# Mutating a nanobody against the ParE protein

## The starting design

The starting design is a nanobody (VHH) that sits against a largely helical surface of its target, the plasmid stabilization system protein ParE from Verrucomicrobiae. Every structure and outcome here is computed, and nothing has been measured.

Target: MPAKIYPAARERILEVWDYTEKKWGEQQADAYVRELVSEIETVSAQRHRWRPVLDEALKGVYFFRHRHHYVFFRELTKRRLGVISVLHEKMDLPARLREDAGRE

Starting nanobody: EVQLVESGGGLVQPGGSLTLSCAASGSISSIYIMAWYRQAPGKKRELVAEIIRTILANYMDSVKGRFTISRDNAKNSVYLQMNSLRAEDTAVYYCAARNRFRDDGTPDHWGQGTLVTVSS

Folding the sequences together gives this model.
């Protein structure tokens, strides 16, 4: 079942696309975002890849890594994820994730 | 500069189908999201469907499963396939586009609108 992409995550995907496009062009940006979205759907069926966020305020949030980005999500139903953020590995992950989770 | 021109609106019976088209011209490489909004008489304009590039589509709950948005970069066009139409879908439908640099997520560009009437 296609994942739900929450408003904050939608803006984060724009940031990923924009950064990638500026560095490597439109085709690479589309390819990378397509890979990311495809990986989200794959991971929805692969619970062994789900890593829990170990922050008390973010109980029930999980993540997986795709290349240089972390995808943060909740389980909505079996095989359906709610994506709350996508953050580059070099970002302040705790601060940005709490920010994005509050905008669900 | 981006120009958006809608077509495909009309009168259709309940349960029927329509395809709306929107041709984009101008600086289209700057467009990140294309979308369809609608406005019924006496109501606020509402987001019906949006698509990020050609990749990721989102829909309002009441049209999910009945409407499909798609984008064809070769034709610089976005489409809204509307199936199982209901009287409540009657509205002016607007094509909209958002550049990659927006503060509040509102569209930067709007088409003129195309009327869809669902009536027996």
């Amino acid at each position: 079942m296609p994942a739900k992409i929450y408003p904050a995550a939608r803006e984060r995907i724009l940031e990923v696309w924009d950064y990638t496009e500026k560095k490597w062009g439109e085709q690479q940006a589309d390819a990378y975002v397509r890979e990311l979205v495809s990986e989200i759907e794959t991971v929805s069926a692969q619970r062994h890849r789900w890593r829990p966020v170990l922050d008390e305020a973010l109980k029930g949030v999980y993540f997986f890594r795709h290349r240089h980005h972390y995808v943060f999500f909740r389980e909505l139903t079996k095989r359906r994820l709610g994506v709350i953020s996508v953050l580059h590995e070099k970002m302040d992950l705790p601060a940005r994730l709490r920010e994005d989770a509050g905008r669900e | 500069e981006v120009q958006l021109v809608e077509s495909g609106g009309g009168l259709v019976q309940p349960g029927g189908s329509l395809t709306l088209s929107c041709a984009a011209s101008g600086s289209i490489s700057s467009i990140y999201i294309m979308a369809w909004y609608r406005q019924a008489p006496g109501k606020k304009r509402e987001l019906v469907a949006e698509i990020i590039r050609t990749i990721l589509a989102n829909y309002m709950d009441s049209v999910k499963g009945r409407f499909t948005i798609s984008r064809d970069n070769a034709k610089n066009s976005v489409y809204l396939q509307m199936n199982s139409l209901r009287a409540e879908d009657t509205a002016v439908y607007y094509c909209a586009a958002r550049n990659r640099f927006r503060d509040d997520g509102t569209p930067d560009h709007w088409g003129q609108g195309t009327l869809v009437t669902v009536s027996s």

Numbering runs sequentially along each chain, without an antibody scheme.

CDR2 supplies much of the interface. Its E50 forms a salt bridge with target R10, which I52 also touches. Its R53 lies against target W17 and pairs with target E26 and D30, while T54 hydrogen-bonds to target R34. Binder I55 and L56 share the target's hydrophobic V37.

In CDR1, Y32 rests on target L14 and W17. In CDR3, R98 pairs with target E11, and R100 with target D18 and E21. This design is the first running best.

## L56K

L56K, in CDR2, ranks lower than the start. Leucine nestles against target I5 and V37, whereas the lysine design cannot be placed reliably. A charge probably suits these hydrophobic neighbours poorly.

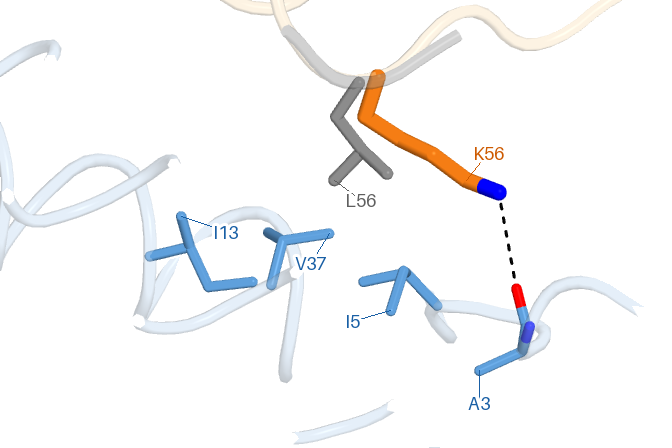
L56K, with the old side chain in gray, the new one in orange, and target A3, I5, I13 and V37 in blue. Here and below, any dashes link polar atoms that lie close in one sampled model; the discussion ignores those that don't recur across predictions.

## R53M

With R53M in CDR2, the design ranks lower and has no dependable pose. Methionine is long enough to lie along target W17, but cannot replace arginine's salt bridges to target E26 and D30, a likely cost.

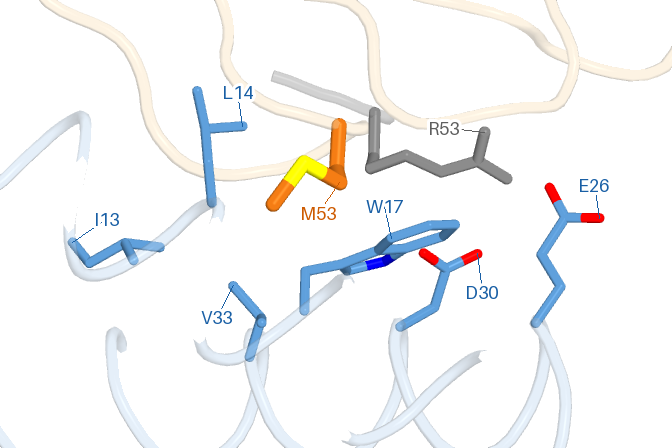
R53M near target W17, E26, D30 and V33.

## R53H

Histidine at position 53 also ranks lower, leaving the docking uncertain. Being shorter than arginine and mostly neutral, it is probably a poor partner for the target's acidic pair.

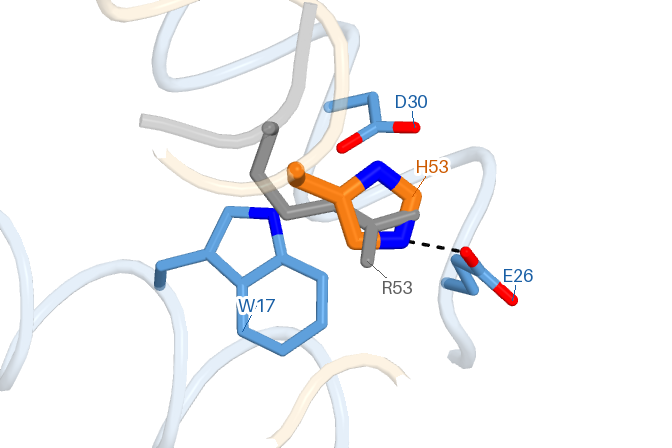
R53H with target W17, E26 and D30.

## R98S

The CDR3 mutation R98S ranks lower. Serine cannot reproduce the salt bridge to target E11, though without a trustworthy pose that explanation is tentative.

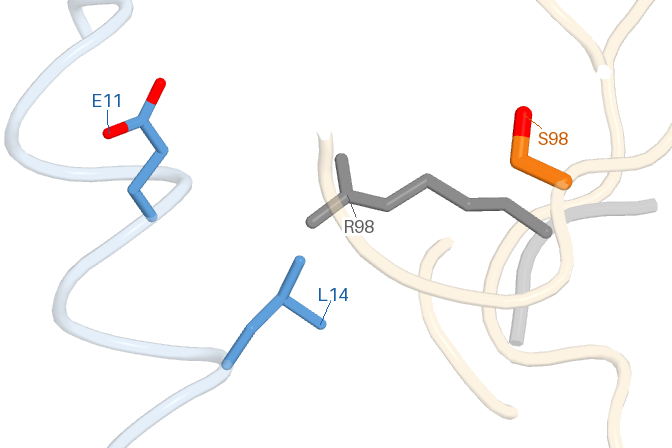
R98S beside target E11 and L14.

## R100Y

Changing CDR3's R100 to tyrosine gives a lower-ranking design with no settled placement. Arginine pairs with target D18 and E21, and a neutral ring presumably forfeits that attraction.

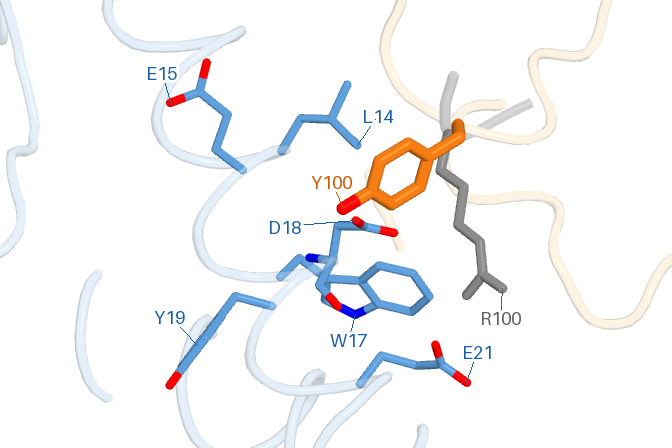
R100Y laid onto the earlier pose, near target L14, W17, D18 and E21.

## R53N

R53N ranks lower than the running best, and its pose is unresolved. Asparagine can hydrogen-bond, but polarity alone seems insufficient where arginine brings both reach and charge to target E26 and D30.

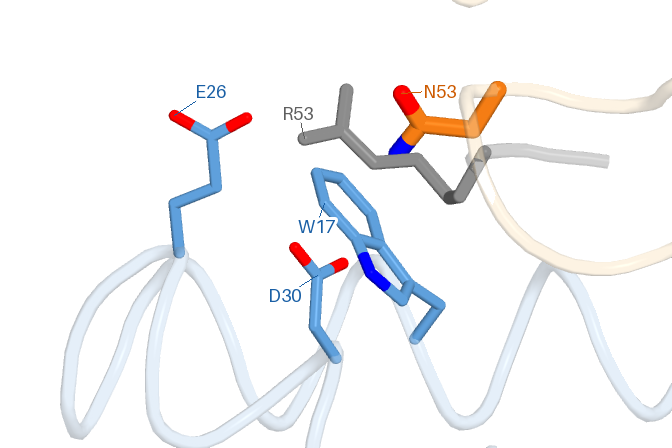
R53N with target W17, E26 and D30.

## L56F

The L56F design ranks lower and lacks a reliable pose. Phenylalanine is hydrophobic like leucine, so the space by target I5 and V37 may select for size and shape too.

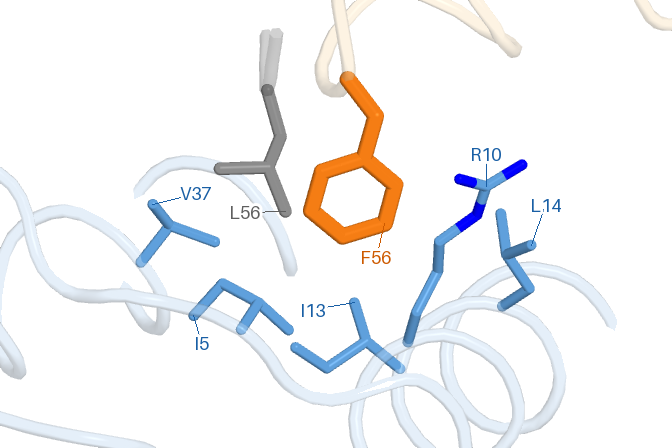
L56F among target I5, I13, L14 and V37.

## E50Y

Tyrosine in place of CDR2's E50 ranks lower, with no clear docking. The mutation removes the negative partner of target R10 and adds bulk, and either could be responsible.

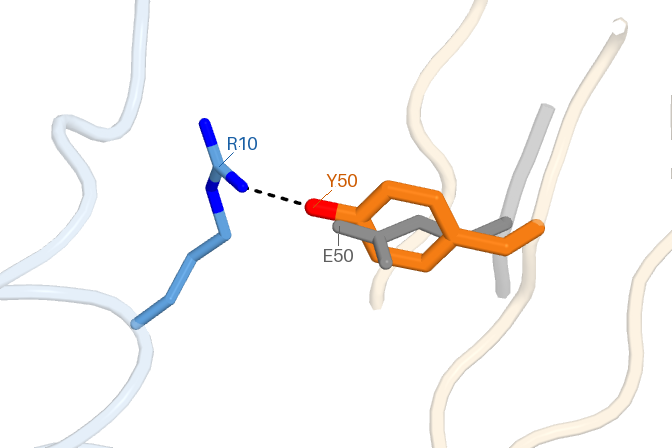
E50Y beside target R10.

## F101Y

F101Y, in CDR3, ranks lower. Phenylalanine leans on target D18, but the tyrosine design's placement is uncertain, so contacts do not explain the cost of an added hydroxyl.

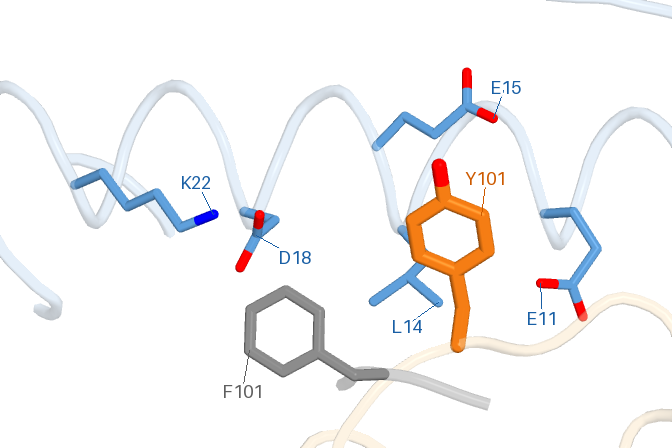
F101Y laid onto the earlier pose, near target L14, E15 and D18.

## I52F

I52F, in CDR2, ranks higher and becomes the running best. Where isoleucine touches target R10, phenylalanine meets target L14 and W17. A leucine and an indole are natural partners for an aromatic ring, which plausibly explains the gain.

Binder L56 also moves from target I5 to I13, and binder R98 loses its bridge to target E11. That bridge therefore looks dispensable, at least here.

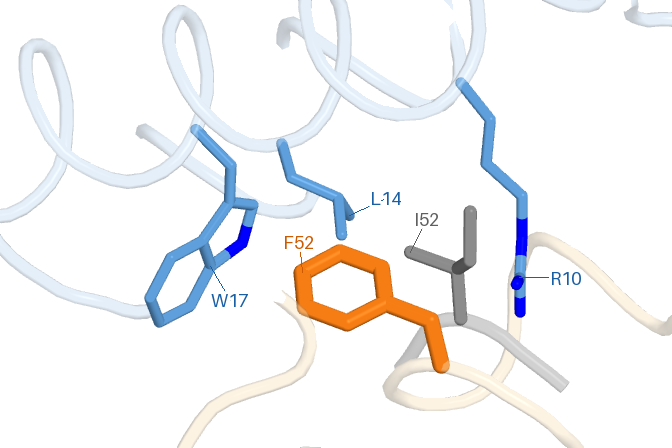
I52F with target R10, L14 and W17.

## I55A

Added to I52F, the CDR2 mutation I55A ranks far lower. Isoleucine fits against target D30, V33, R34 and V37, along successive helical turns. The alanine design has no convincing pose, probably because a methyl group covers too little of that surface.

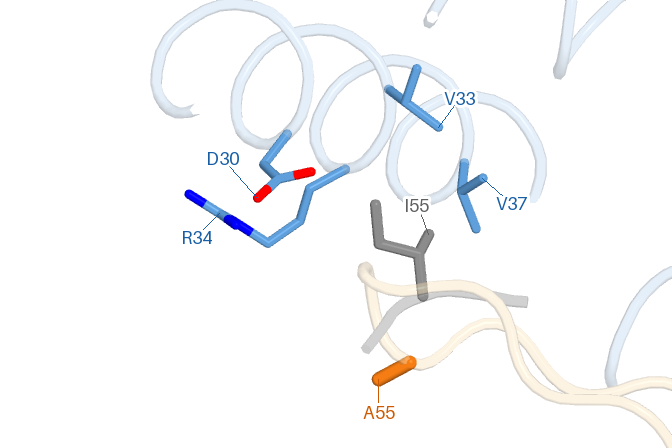
I55A with target D30, V33, R34 and V37.

## I31K

The design with I31K in CDR1 ranks higher, so the running best now carries I31K and I52F. Isoleucine makes no consistent target contact, whereas lysine lies against target W17. Its hydrocarbon stem and positive tip can both suit an aromatic face.

The pose also shifts: binder Y32 leaves target W17, while binder L56 and R100 gain contact with target L14. The benefit may come partly from this rearrangement.

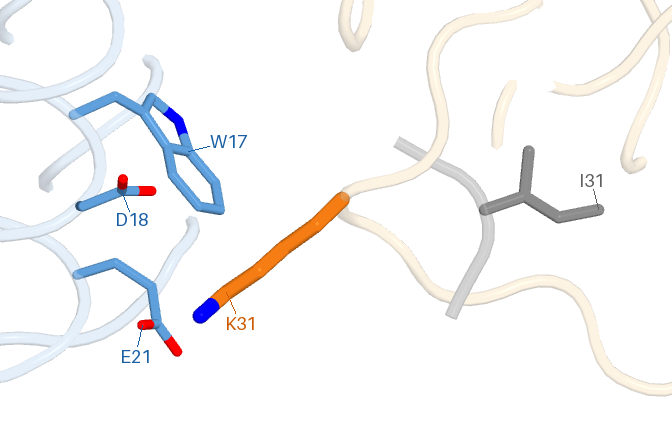
I31K, with the old binder laid onto the new pose, near target W17, D18 and E21.

## R53N alongside K31 and F52

In this background, R53N ranks far lower. Asparagine only grazes target L14, W17 and V33, and the bridges to target E26 and D30 disappear. Binder K31 and F52 lose target W17, and binder E50 loses its bridge to target R10. New contacts, including a hydrogen bond from binder N73 to target E26, apparently cannot compensate.

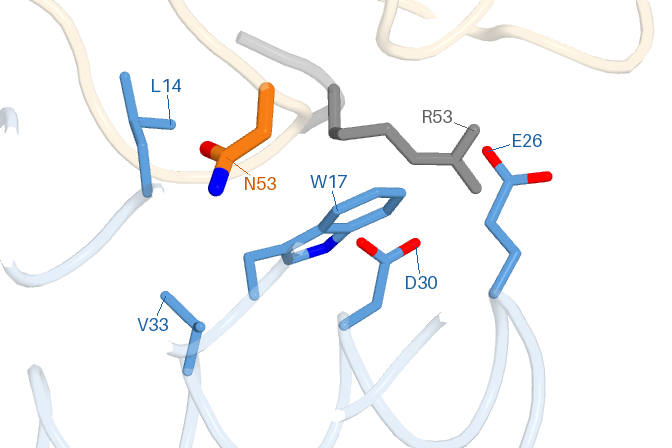
R53N among target L14, W17, E26, D30 and V33.

## F101Y alongside K31 and F52

This time F101Y ranks about level with the running best, and is not kept. Phenylalanine now only brushes target D18, while tyrosine rests against it and adds a hydrogen bond. That bond may merely replace bonds to water. Note that the same mutation ranks lower in the starting design, so background matters.

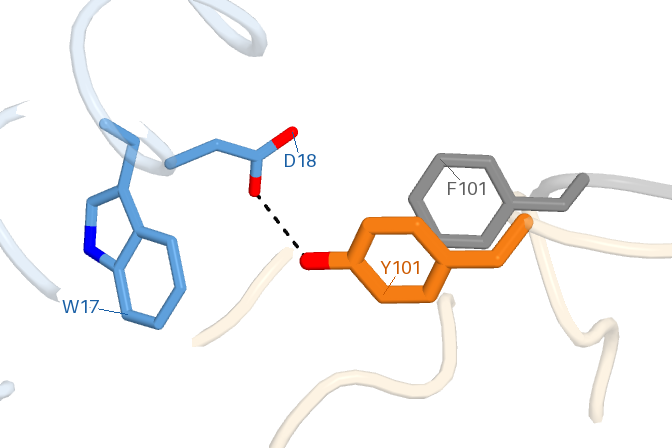
F101Y beside target W17 and D18.

## R53Y

Tyrosine at position 53 ranks far lower and yields no reliable pose. Its ring might suit target W17, but it offers target E26 and D30 no countercharge.

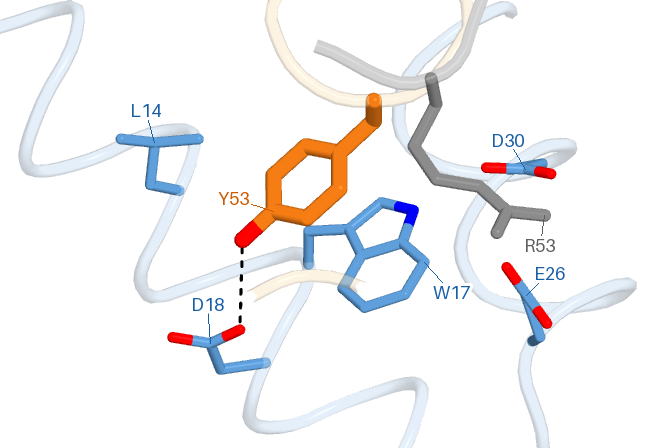
R53Y near target W17, E26 and D30.

## R100D

The charge reversal R100D ranks far lower, with the docking unresolved. In the running best, arginine touches target L14 and pairs with target D18. Aspartate is much shorter and would be expected to repel that acid.

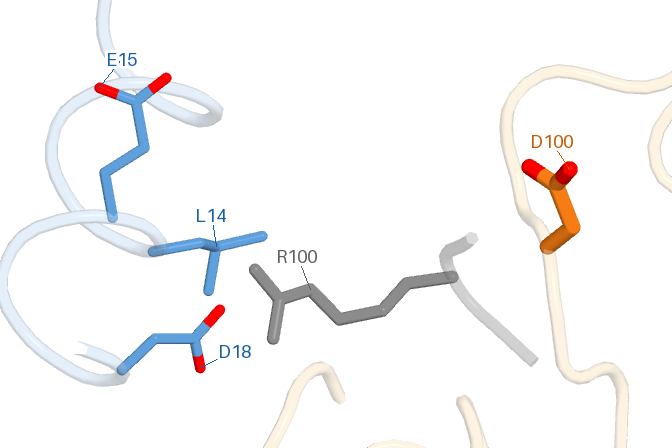
R100D with target L14, E15 and D18.

## N58I

N58I, in CDR2, ranks higher and joins I31K and I52F in the running best. Asparagine scarcely reaches target R10, while isoleucine settles against both R10 and target I5. The likely benefit is nonpolar packing, since even arginine has a hydrocarbon stem to cover.

Elsewhere, binder R53 and I55 gain packing against target D30, and framework D61 forms a salt bridge with target K4. Binder L56 loses target L14.

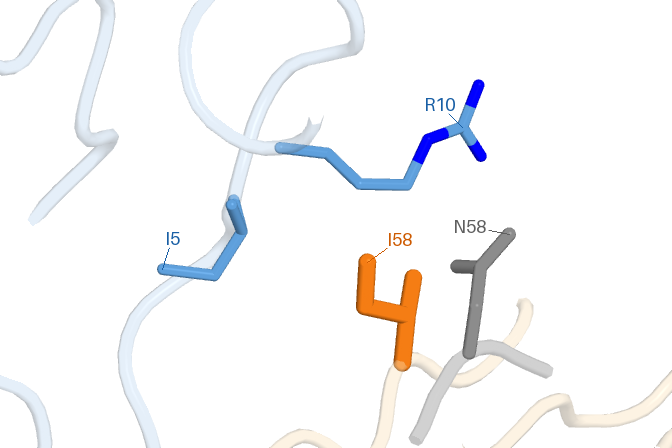
N58I beside target I5 and R10.

## R53H alongside K31, F52 and I58

Against the new running best, R53H ranks far lower. Histidine still touches target W17, E26 and D30, and hydrogen-bonds to D30, but the salt bridges are gone. Binder K31 also loses target W17 and a bridge it has by now formed with target E21. Keeping the same neighbours seems insufficient without the charge.

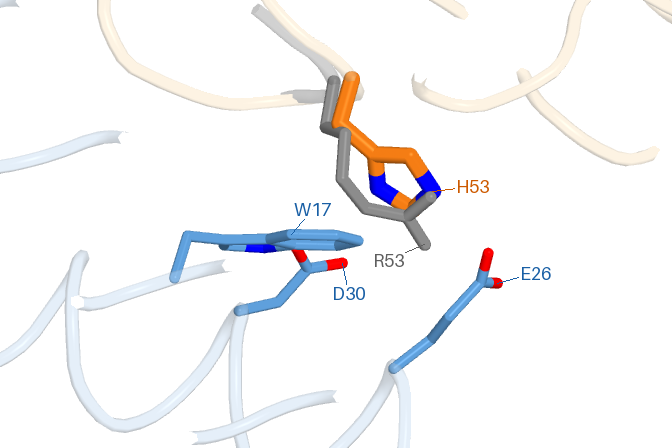
R53H with target W17, E26 and D30.

## R53M alongside K31, F52 and I58

R53M likewise gives a design that ranks far lower. Methionine meets target D30 and V33, giving up target W17, E26 and the salt bridges. Binder S30 gains contact with target W17 as binder K31 loses it and target E21. Arginine thus appears to help position CDR1 as well.

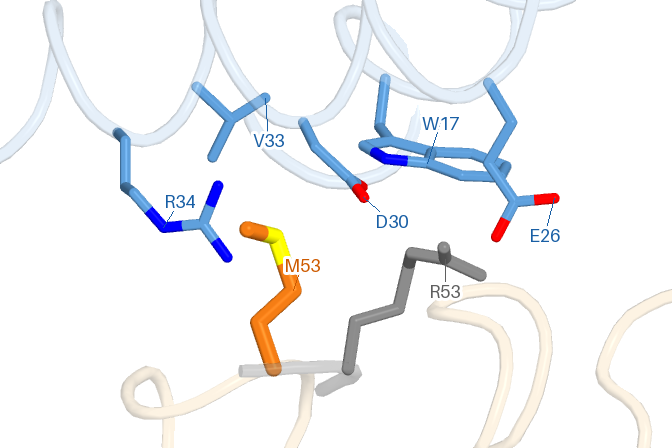
R53M among target W17, E26, D30, V33 and R34.

## The final design: I31K, I52F and N58I

The best design overall carries I31K, I52F and N58I. It ranks far higher than the start, although its interface is predicted with only moderate confidence.

Final nanobody: EVQLVESGGGLVQPGGSLTLSCAASGSISSKYIMAWYRQAPGKKRELVAEIFRTILAIYMDSVKGRFTISRDNAKNSVYLQMNSLRAEDTAVYYCAARNRFRDDGTPDHWGQGTLVTVSS

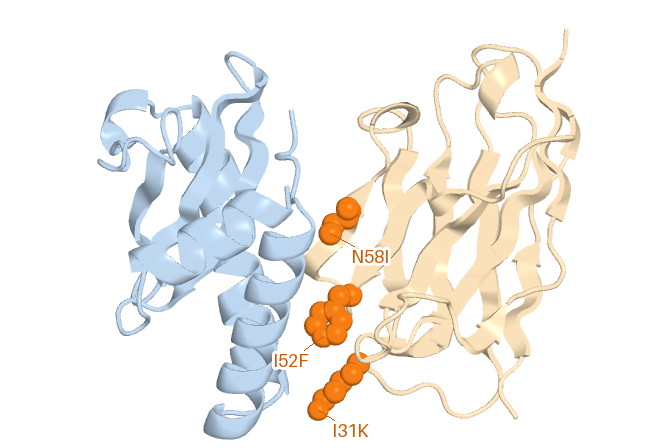
The whole final complex, with the target in pale blue, the binder in pale orange, and the I31K, I52F and N58I side chains as orange spheres.

## What this target wants from a binder

The predictions favor long, positive side chains facing the target's acidic residues. The clearest case is binder R53, against target W17, E26 and D30, where methionine, histidine, asparagine and tyrosine all rank lower. They also favor keeping binder R100 opposite target D18, and the acidic binder E50 opposite target R10. Lysine at binder position 31 suits target W17 and E21.

Among these charges, the predictions favor well-fitted hydrophobic groups in CDR2: aromatic F52 against target L14 and W17, branched I55 by target V33 and R34, L56 by target I13, and I58 against target I5 and R10.

The changes to avoid are removing or reversing the paired charges, trimming binder I55 to alanine, and putting lysine or phenylalanine at binder position 56. Serine at binder position 98 is disfavored in the starting design, though R98 ends up near the like-charged target R10 and its role is unclear. Tyrosine at binder position 101 brings no predicted gain, even when it adds a hydrogen bond.